# Substitutions at the interface between a nanobody and a Methylorubrum CPCC domain protein

The target was a cysteine-rich CPCC domain-containing protein from Methylorubrum, and the sequence used may represent a single domain of it.

Target sequence: MDTDSSRADHSCPCCRCLTLDERGRFEIGPVCFWEDDGQDDRDADIVRGGPNRGLSLTEARRNYATCGAADPIDLPHVRPPTASER

Starting nanobody (VHH) sequence: QVQLVESGGGLVQAGGSLRLSCAASGSISGIFSWGWYRQAPGKQREVVATSRFDLFTYYADSVKGRFTISRDNDKNTVDLQMNNLKPEDTADYYCRAINDDPPGEIKQYWGQGTQVTVSS

Computed backbone of the complex, before any changes:
């Protein structure tokens, strides 16, 4: 029985780790630092010019796979996912 | 427990100005991102302005050049100066803070909102 009320239940669309409490609520996950503006596969190629600056979700995913953060400028602030976040 | 309290909303004529303020109550550290969001009746909440790490400032296109976000890390406050207000700026405005303390434990806090009404 899982009673952890602080547990994140939603995957970040960038790193796919379970780091979000809800989708589309502008949360920033600790693993990749993508700010969840609600983008997903349908609009992943769109650069919205918002809090994720000049990044599309597609580019952020590529950055995460390559260097470990959605935007390399955030590398000093990210951390690896925990086992429960994978 | 951390609470965010917004103030400064009200009724203003088009072309006017307002300054919104938001203060975090309680003992909180590690706030790295502040933001202002708004929600008009019947619409989804949208980002207005954010400030991350004192280095990265974002403004929605609809408010660029008119609104200015500023923060005071020592006081745990964030302000939004709104100039040349338009009727389409009418909304409830919400403050948001995100902290990272202890490191790796990111939490998001929302205020209860302050109403801004811009009459023509």
């Amino acid at each position: 029985m899982d009673t952890d009320s602080s547990r994140a239940d939603h995957s970040c669309p960038c790193c796919r780790c379970l780091t979000l409490d809800e989708r589309g609520r502008f949360e920033i996950g600790p693993v990749c630092f993508w700010e969840d503006d609600g983008q997903d596969d349908r609009d992943a190629d769109i650069v919205r010019g918002g809090p994720n600056r000049g990044l599309s979700l597609t580019e952020a995913r590529r950055n995460y796979a390559t260097c470990g953060a959605a935007d390399p400028i955030d590398l000093p602030h990210v951390r690896p996912p925990t086992a429960s976040e994978r | 427990q951390v609470q965010l309290v917004e103030s400064g909303g009200g009724l203003v004529q088009a072309g006017g100005s307002l300054r919104l303020s938001c203060a975090a109550s309680g003992s909180i550290s590690g706030i790295f991102s502040w933001g202002w969001y708004r929600q008009a009746p019947g619409k989804q909440r949208e980002v207005v302005a954010t400030s991350r790490f004192d280095l990265f400032t974002y403004y929605a296109d609809s408010v660029k050049g008119r609104f200015t976000i500023s923060r005071d890390n020592d006081k745990n406050t964030v302000d939004l100066q709104m100039n040349n207000l338009k009727p389409e700026d009418t909304a409830d405005y919400y403050c948001r803070a995100i902290n990272d303390d202890p490191p790796g434990e990111i939490k998001q806090y929302w205020g209860q909102g302050t109403q801004v009404t811009v009459s023509s």

The site on the target comprised strand residues F26, E27, I28, G29, F33 and E35, helical residues I73, D74 and H77, and loop residues R25, P30, G50, P51, R53 and R79. Numbering runs sequentially along each chain and follows no antibody scheme. Below, target residues are labelled as such, and all others belong to the binder.

A script chose the substitutions, and each candidate was built from, and compared with, the best design up to that point, termed the current lead. All structures and binding outcomes were predicted by computer, and none was measured.

## I98V

The CDR3 substitution I98V left the predicted stability of the complex essentially unchanged. Isoleucine had rested against target I28, and valine, one carbon smaller, did the same, although Y58 lost its contact with target P51. Either branched aliphatic side chain appeared sufficient for this nonpolar contact. The starting design remained the current lead.

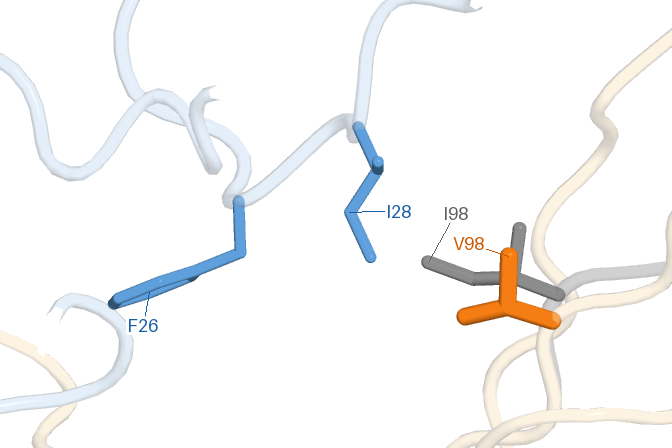
I98V beside target F26 and I28, with the old side chain in gray, the new one in orange and target residues in blue. In every panel, a dashed line is a polar contact in that particular model; only those that persist from model to model count as bonds in the text.

## G104Q

The effect of G104Q, also in CDR3, was predicted to be unfavorable for binding. The glycine backbone had formed a hydrogen bond with target R79, whereas glutamine made no persistent contact. D100 gained a hydrogen bond to target H77, but F32, F53 and Y58 lost their packing against target I28, F33 and P51, respectively. Glycine permits backbone conformations that other residues disfavor, and the loop may have needed one of them.

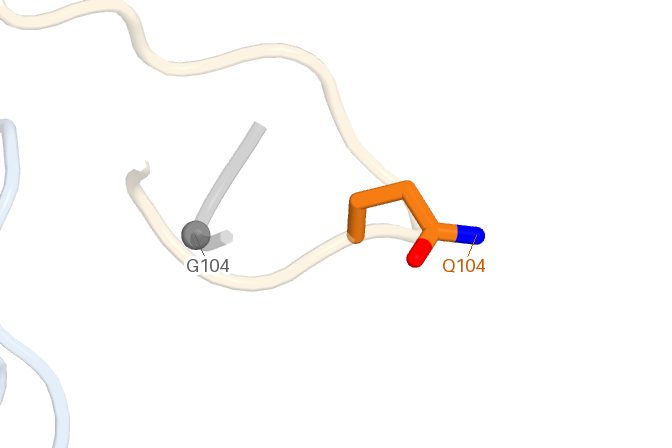
G104Q, with the old binder superimposed on the new pose and no target residue near enough to be drawn.

## G104E

Next to the current lead, the G104E variant was predicted to bind far worse. Glutamate might in principle have paired with target R79, the partner of the glycine backbone, but the binder could no longer be placed reliably on the target. There were thus no new contacts to interpret, though the result was again consistent with a need for glycine.

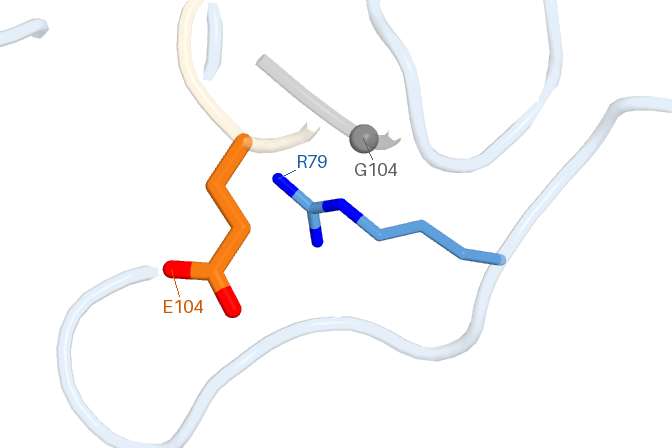
G104E shown with target R79.

## R52Y and G104S

Bearing R52Y in CDR2 together with G104S, the binder was expected to bind far less strongly. R52 had formed salt bridges with target E35 and D74, despite lying near the like charge of target R53, and G104 had bonded to target R79. The candidate yielded no dependable binding geometry. Tyrosine cannot form salt bridges and serine restricts the backbone, so either substitution could have been responsible. Neither was kept.

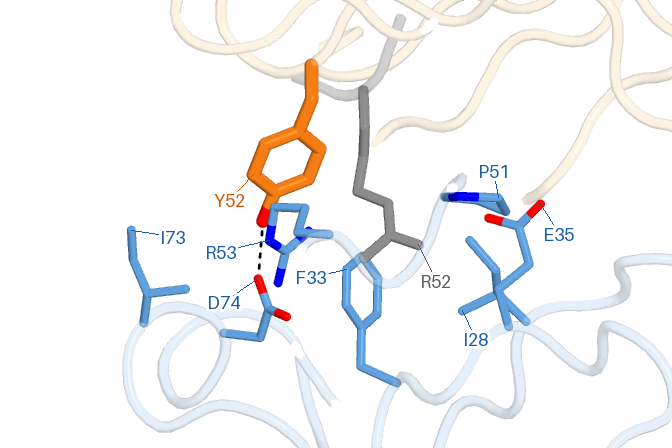
R52Y amid target I28, F33, E35, P51, R53, I73 and D74.

## D100L and I106V

Together, the CDR3 substitutions D100L and I106V greatly stabilized the modelled complex. D100 had lacked a lasting contact, whereas leucine packed against target F33 and H77. Valine at 106 preserved the contacts of isoleucine with target P30 and F33 and added target I28.

The surrounding interface also shifted. F32 exchanged target I28 for target H77, L55 reached target R53, and D54 came near the like-charged target D74. R52 lost its salt bridge to target E35, and F53 left target F33. Better nonpolar coverage around target F33 plausibly outweighed these costs, although the contributions of the two substitutions were not separated. Both were carried forward in the new current lead.

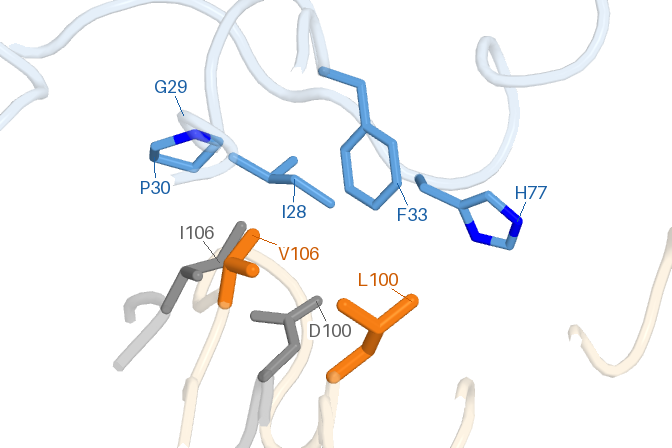
D100L and I106V with target I28, G29, P30, F33 and H77.

## Y58N

In CDR2, Y58N had a favorable predicted effect on binding. In the current lead, tyrosine had hydrogen-bonded to the backbone of target G49 and lain against target G50. Asparagine instead bonded to the backbone of target G50 and packed against target R53. A short, neutral amide may have fitted this glycine-rich loop, with its accessible backbone, better than a bulky ring. The candidate became the current lead.

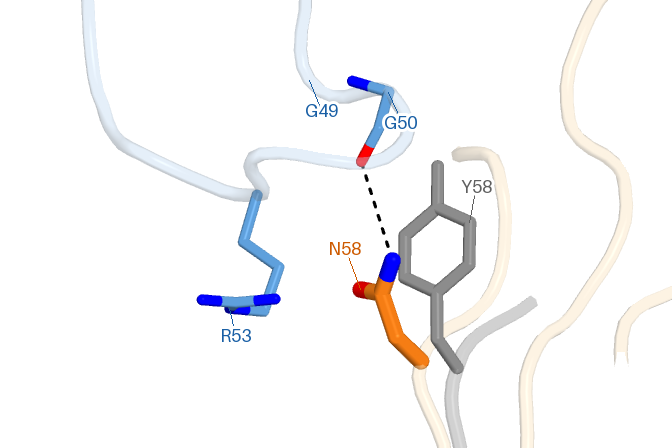
Y58N beside target G49, G50 and R53.

## D54R and N58D

Compared with the current lead, the variant combining D54R and N58D in CDR2 bound worse in the prediction. Arginine at 54 removed the like-charge pairing with target D74 but found no stable partner. Aspartate at 58 stayed against target R53 yet lost the hydrogen bond to target G50, while F56 gained contacts with target R53 and I73. Unlike asparagine, a charged aspartate side chain cannot donate a hydrogen bond, which may explain the decline, although D54R could also have contributed.

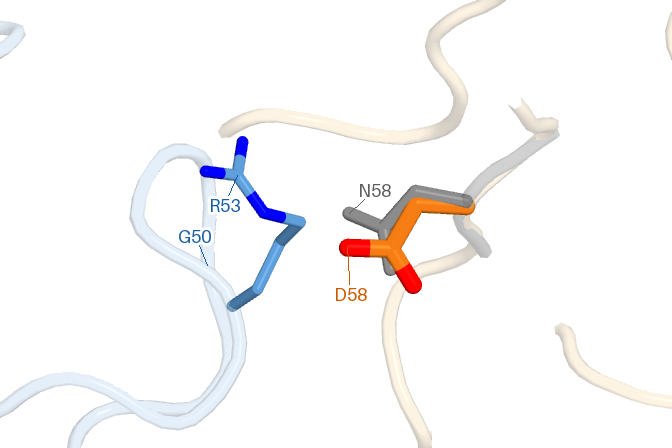
N58D with target G50 and R53.

## L100K

With L100K, the binder was predicted to hold the target less strongly. Lysine formed a hydrogen bond to the backbone of target H77 but gave up the packing of leucine against target F33 and H77. Among other shifts, F53 replaced F32 against target H77, and F56 replaced L55 against target I73. The result suggested that the two target rings were better served by a nonpolar side chain than by a charged one, and leucine was retained.

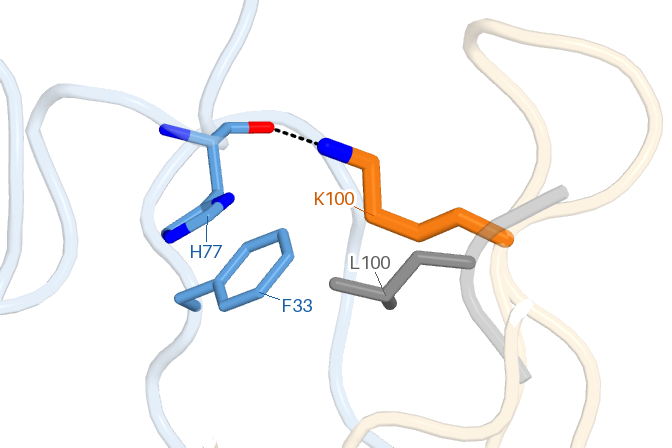
L100K beside target F33 and H77.

## F32I

The CDR1 substitution F32I destabilized the computed complex. Phenylalanine had spanned target F33 and H77, whereas isoleucine reached only the former. V106 also lost target I28 and L55 lost target I73, and new contacts made by F53, F56 and Q108 evidently did not compensate. The shorter, branched side chain was probably unable to bridge both rings.

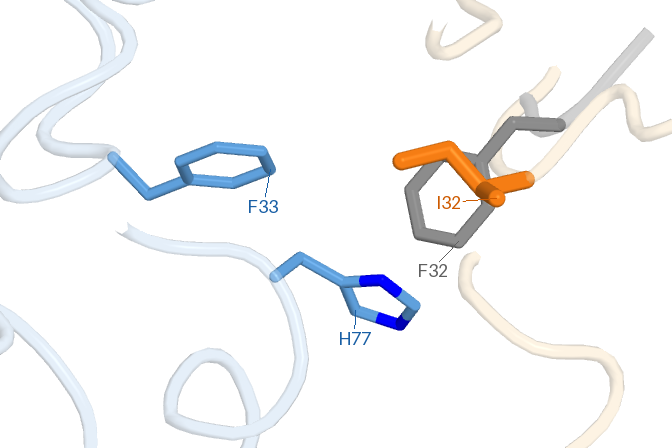
F32I with target F33 and H77.

## Q108F

Q108F, in CDR3, was computed to be unfavorable for binding. Glutamine had hydrogen-bonded to the backbone of target F26. Phenylalanine lay against target E27 and I28 instead, and V106 lost its own contact with target I28. An available strand backbone generally benefits from a polar partner, and the added packing apparently did not make up for removing one.

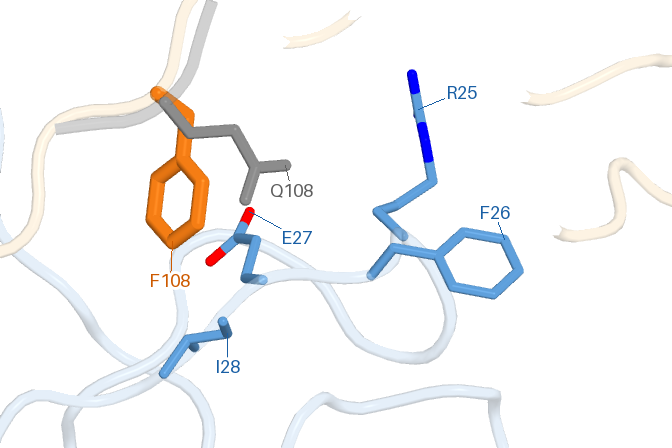
Q108F alongside target R25, F26, E27 and I28.

## L55T and N58Y

Relative to the current lead, the CDR2 variant carrying L55T and N58Y was expected to bind worse. Leucine had packed against target R53 and I73, whereas threonine only grazed the latter. The restored tyrosine contacted target G49 and G50 without the hydrogen bond that asparagine had made, and V47 lost target G50. R45 also approached the like-charged target R25. The outcome agreed with the earlier preference for N58, though reduced packing at 55 may have added to it.

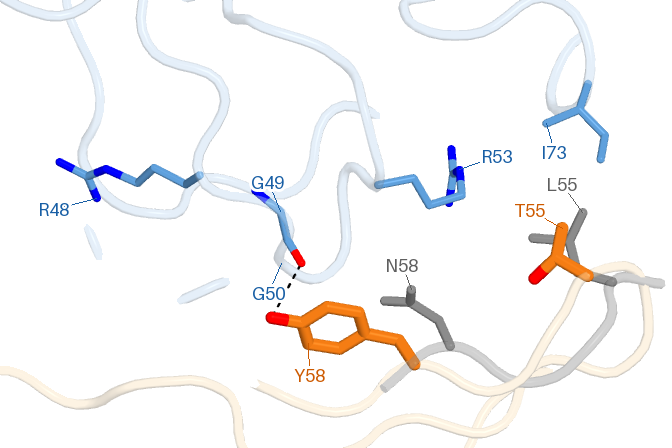
L55T and N58Y with target R48, G49, G50, R53 and I73.

## R52H and G104E

Carrying R52H and G104E, the binder had a far weaker predicted association with the target. The current lead had used R52 for a salt bridge to target D74 and G104 for a backbone hydrogen bond to target R79, but no credible arrangement emerged for this candidate. Because G104E alone had been similarly disruptive in the starting design, the result said little about histidine at 52.

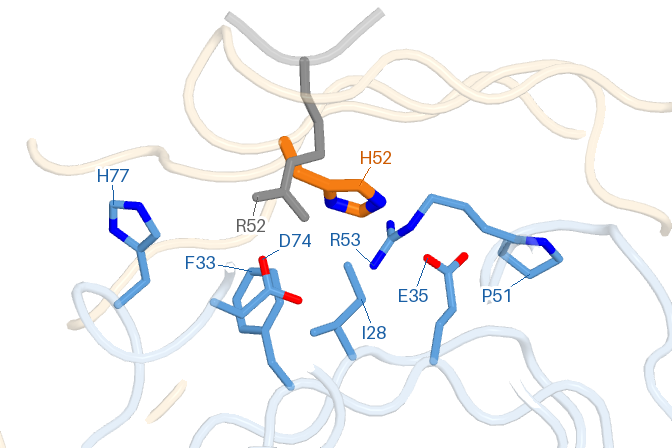
R52H amid target I28, F33, E35, P51, R53, D74 and H77.

## F56I

The CDR2 substitution F56I stabilized the predicted complex. Phenylalanine had made no consistent contact in the current lead, whereas isoleucine settled against target I73, which L55 ceased to touch. F56 had reached that residue in several earlier designs, so the advantage may have lain in how well a compact aliphatic side chain fitted the helix. The candidate became the current lead, adding F56I to Y58N, D100L and I106V.

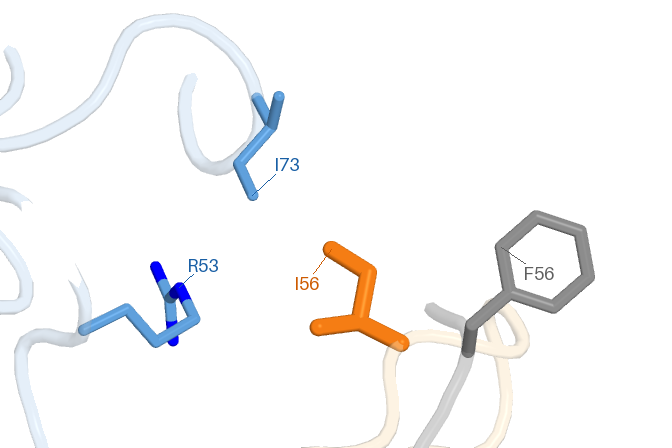
F56I beside target R53 and I73.

## F32L

The modelled effect of F32L on binding was unfavorable. Leucine kept the contact with target H77 but lost target F33, the reverse of what isoleucine had done. R52 gained a hydrogen bond to the backbone of target F33, and F53 gained packing against target D74 and H77. These additions appeared not to replace a single ring touching both target side chains.

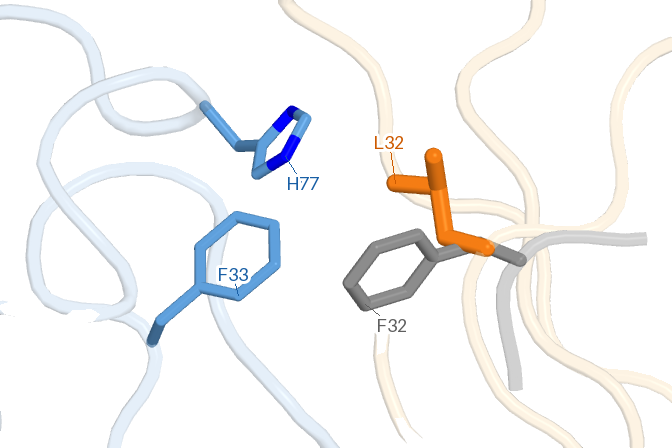
F32L with target F33 and H77.

## R52K

Set against the current lead, the R52K variant was predicted to bind worse. Like arginine, lysine formed a salt bridge with target D74 and lay near target R53. F53 gained contacts with target I73 and H77, and D54 was no longer close to target D74. These contacts did not explain the decline, though they suggested that positive charge alone was insufficient at 52.

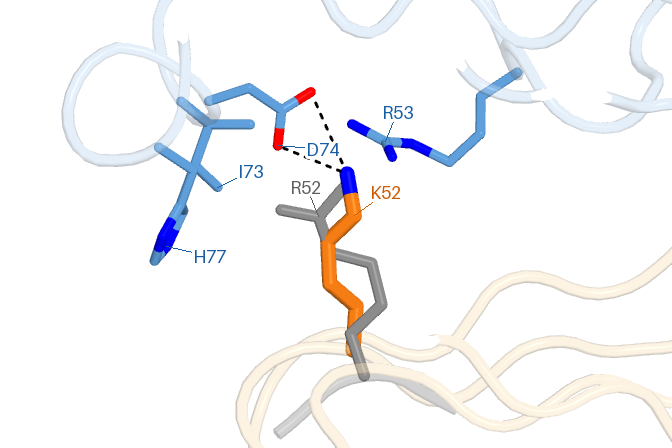
R52K among target R53, I73, D74 and H77.

## F32Y

Bearing F32Y, the binder was expected to bind less strongly. Tyrosine retained the contact with target H77 but not that with target F33, and the like-charge pairing of D54 with target D74 disappeared. The added hydroxyl may have displaced the ring or been costly to bury, and phenylalanine was kept.

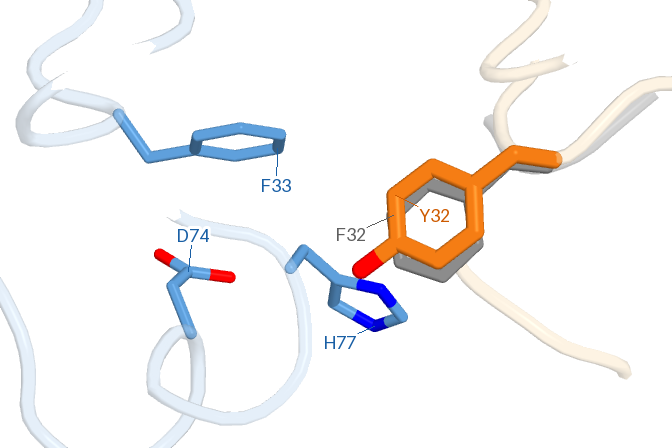
F32Y beside target F33, D74 and H77.

## F32W and D54F

The combination of F32W and D54F destabilized the modelled complex. Tryptophan preserved packing against target F33 and H77 and added a hydrogen bond to the latter. Phenylalanine at 54 removed the charge near target D74 but made no sustained contact. The contacts did not account for the outcome, which could have reflected either the bulk of tryptophan or the change at 54. Neither substitution was adopted.

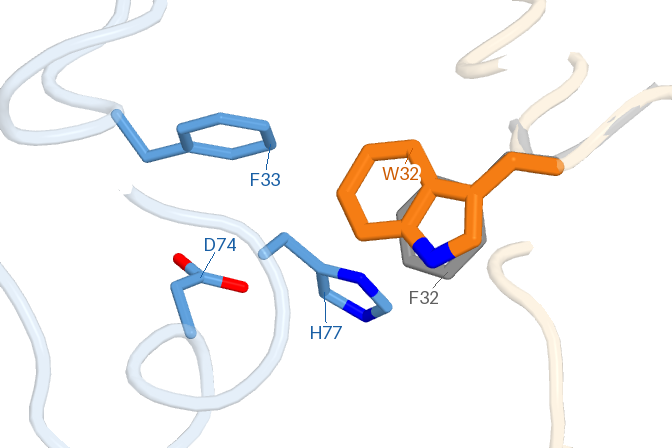
F32W with target F33, D74 and H77.

## The design carrying F56I, Y58N, D100L and I106V

The best design overall was the one obtained with F56I. It was predicted to bind far better than the starting nanobody, and its interface was modelled with confidence.

Final sequence: QVQLVESGGGLVQAGGSLRLSCAASGSISGIFSWGWYRQAPGKQREVVATSRFDLITNYADSVKGRFTISRDNDKNTVDLQMNNLKPEDTADYYCRAINLDPPGEVKQYWGQGTQVTVSS

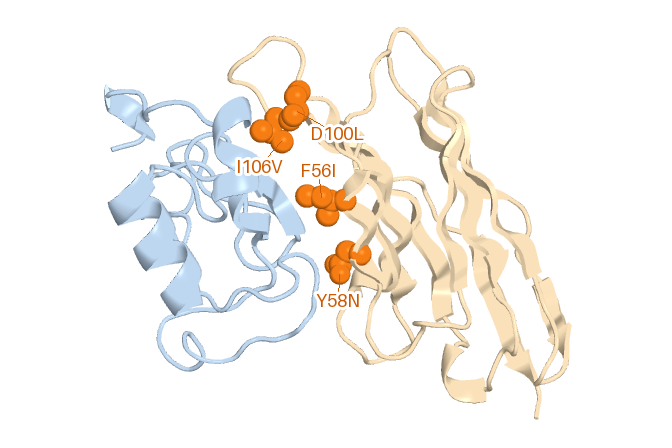
The whole final complex, with the target in pale blue, the binder in pale orange and the side chains that differ from the start as orange spheres.

The predictions favored nonpolar coverage of target F33 and H77 by F32 and L100, with V106 against target I28, P30 and F33, and isoleucine or valine at 98 against target I28. In CDR2, they favored a compact aliphatic residue at 56 for target I73, a neutral amide at 58 for the backbone of target G50, and arginine at 52 for target D74. Glycine at 104 and glutamine at 108 supplied hydrogen bonds to target R79 and the backbone of target F26, respectively. Y37 and R96 engaged target F26 and E35, R45 lay against target F26, and V47 covered target G50 and P51, but these four positions were never varied.

The change most clearly to be avoided was replacement of G104, which was common to all the largest predicted losses. The predictions also disfavored aliphatic residues or tyrosine at 32, lysine at 52 or 100, and phenylalanine at 108. Several disfavored candidates gained new contacts, so the target appeared to reward a close match of shape and polarity at each position more than additional contact as such.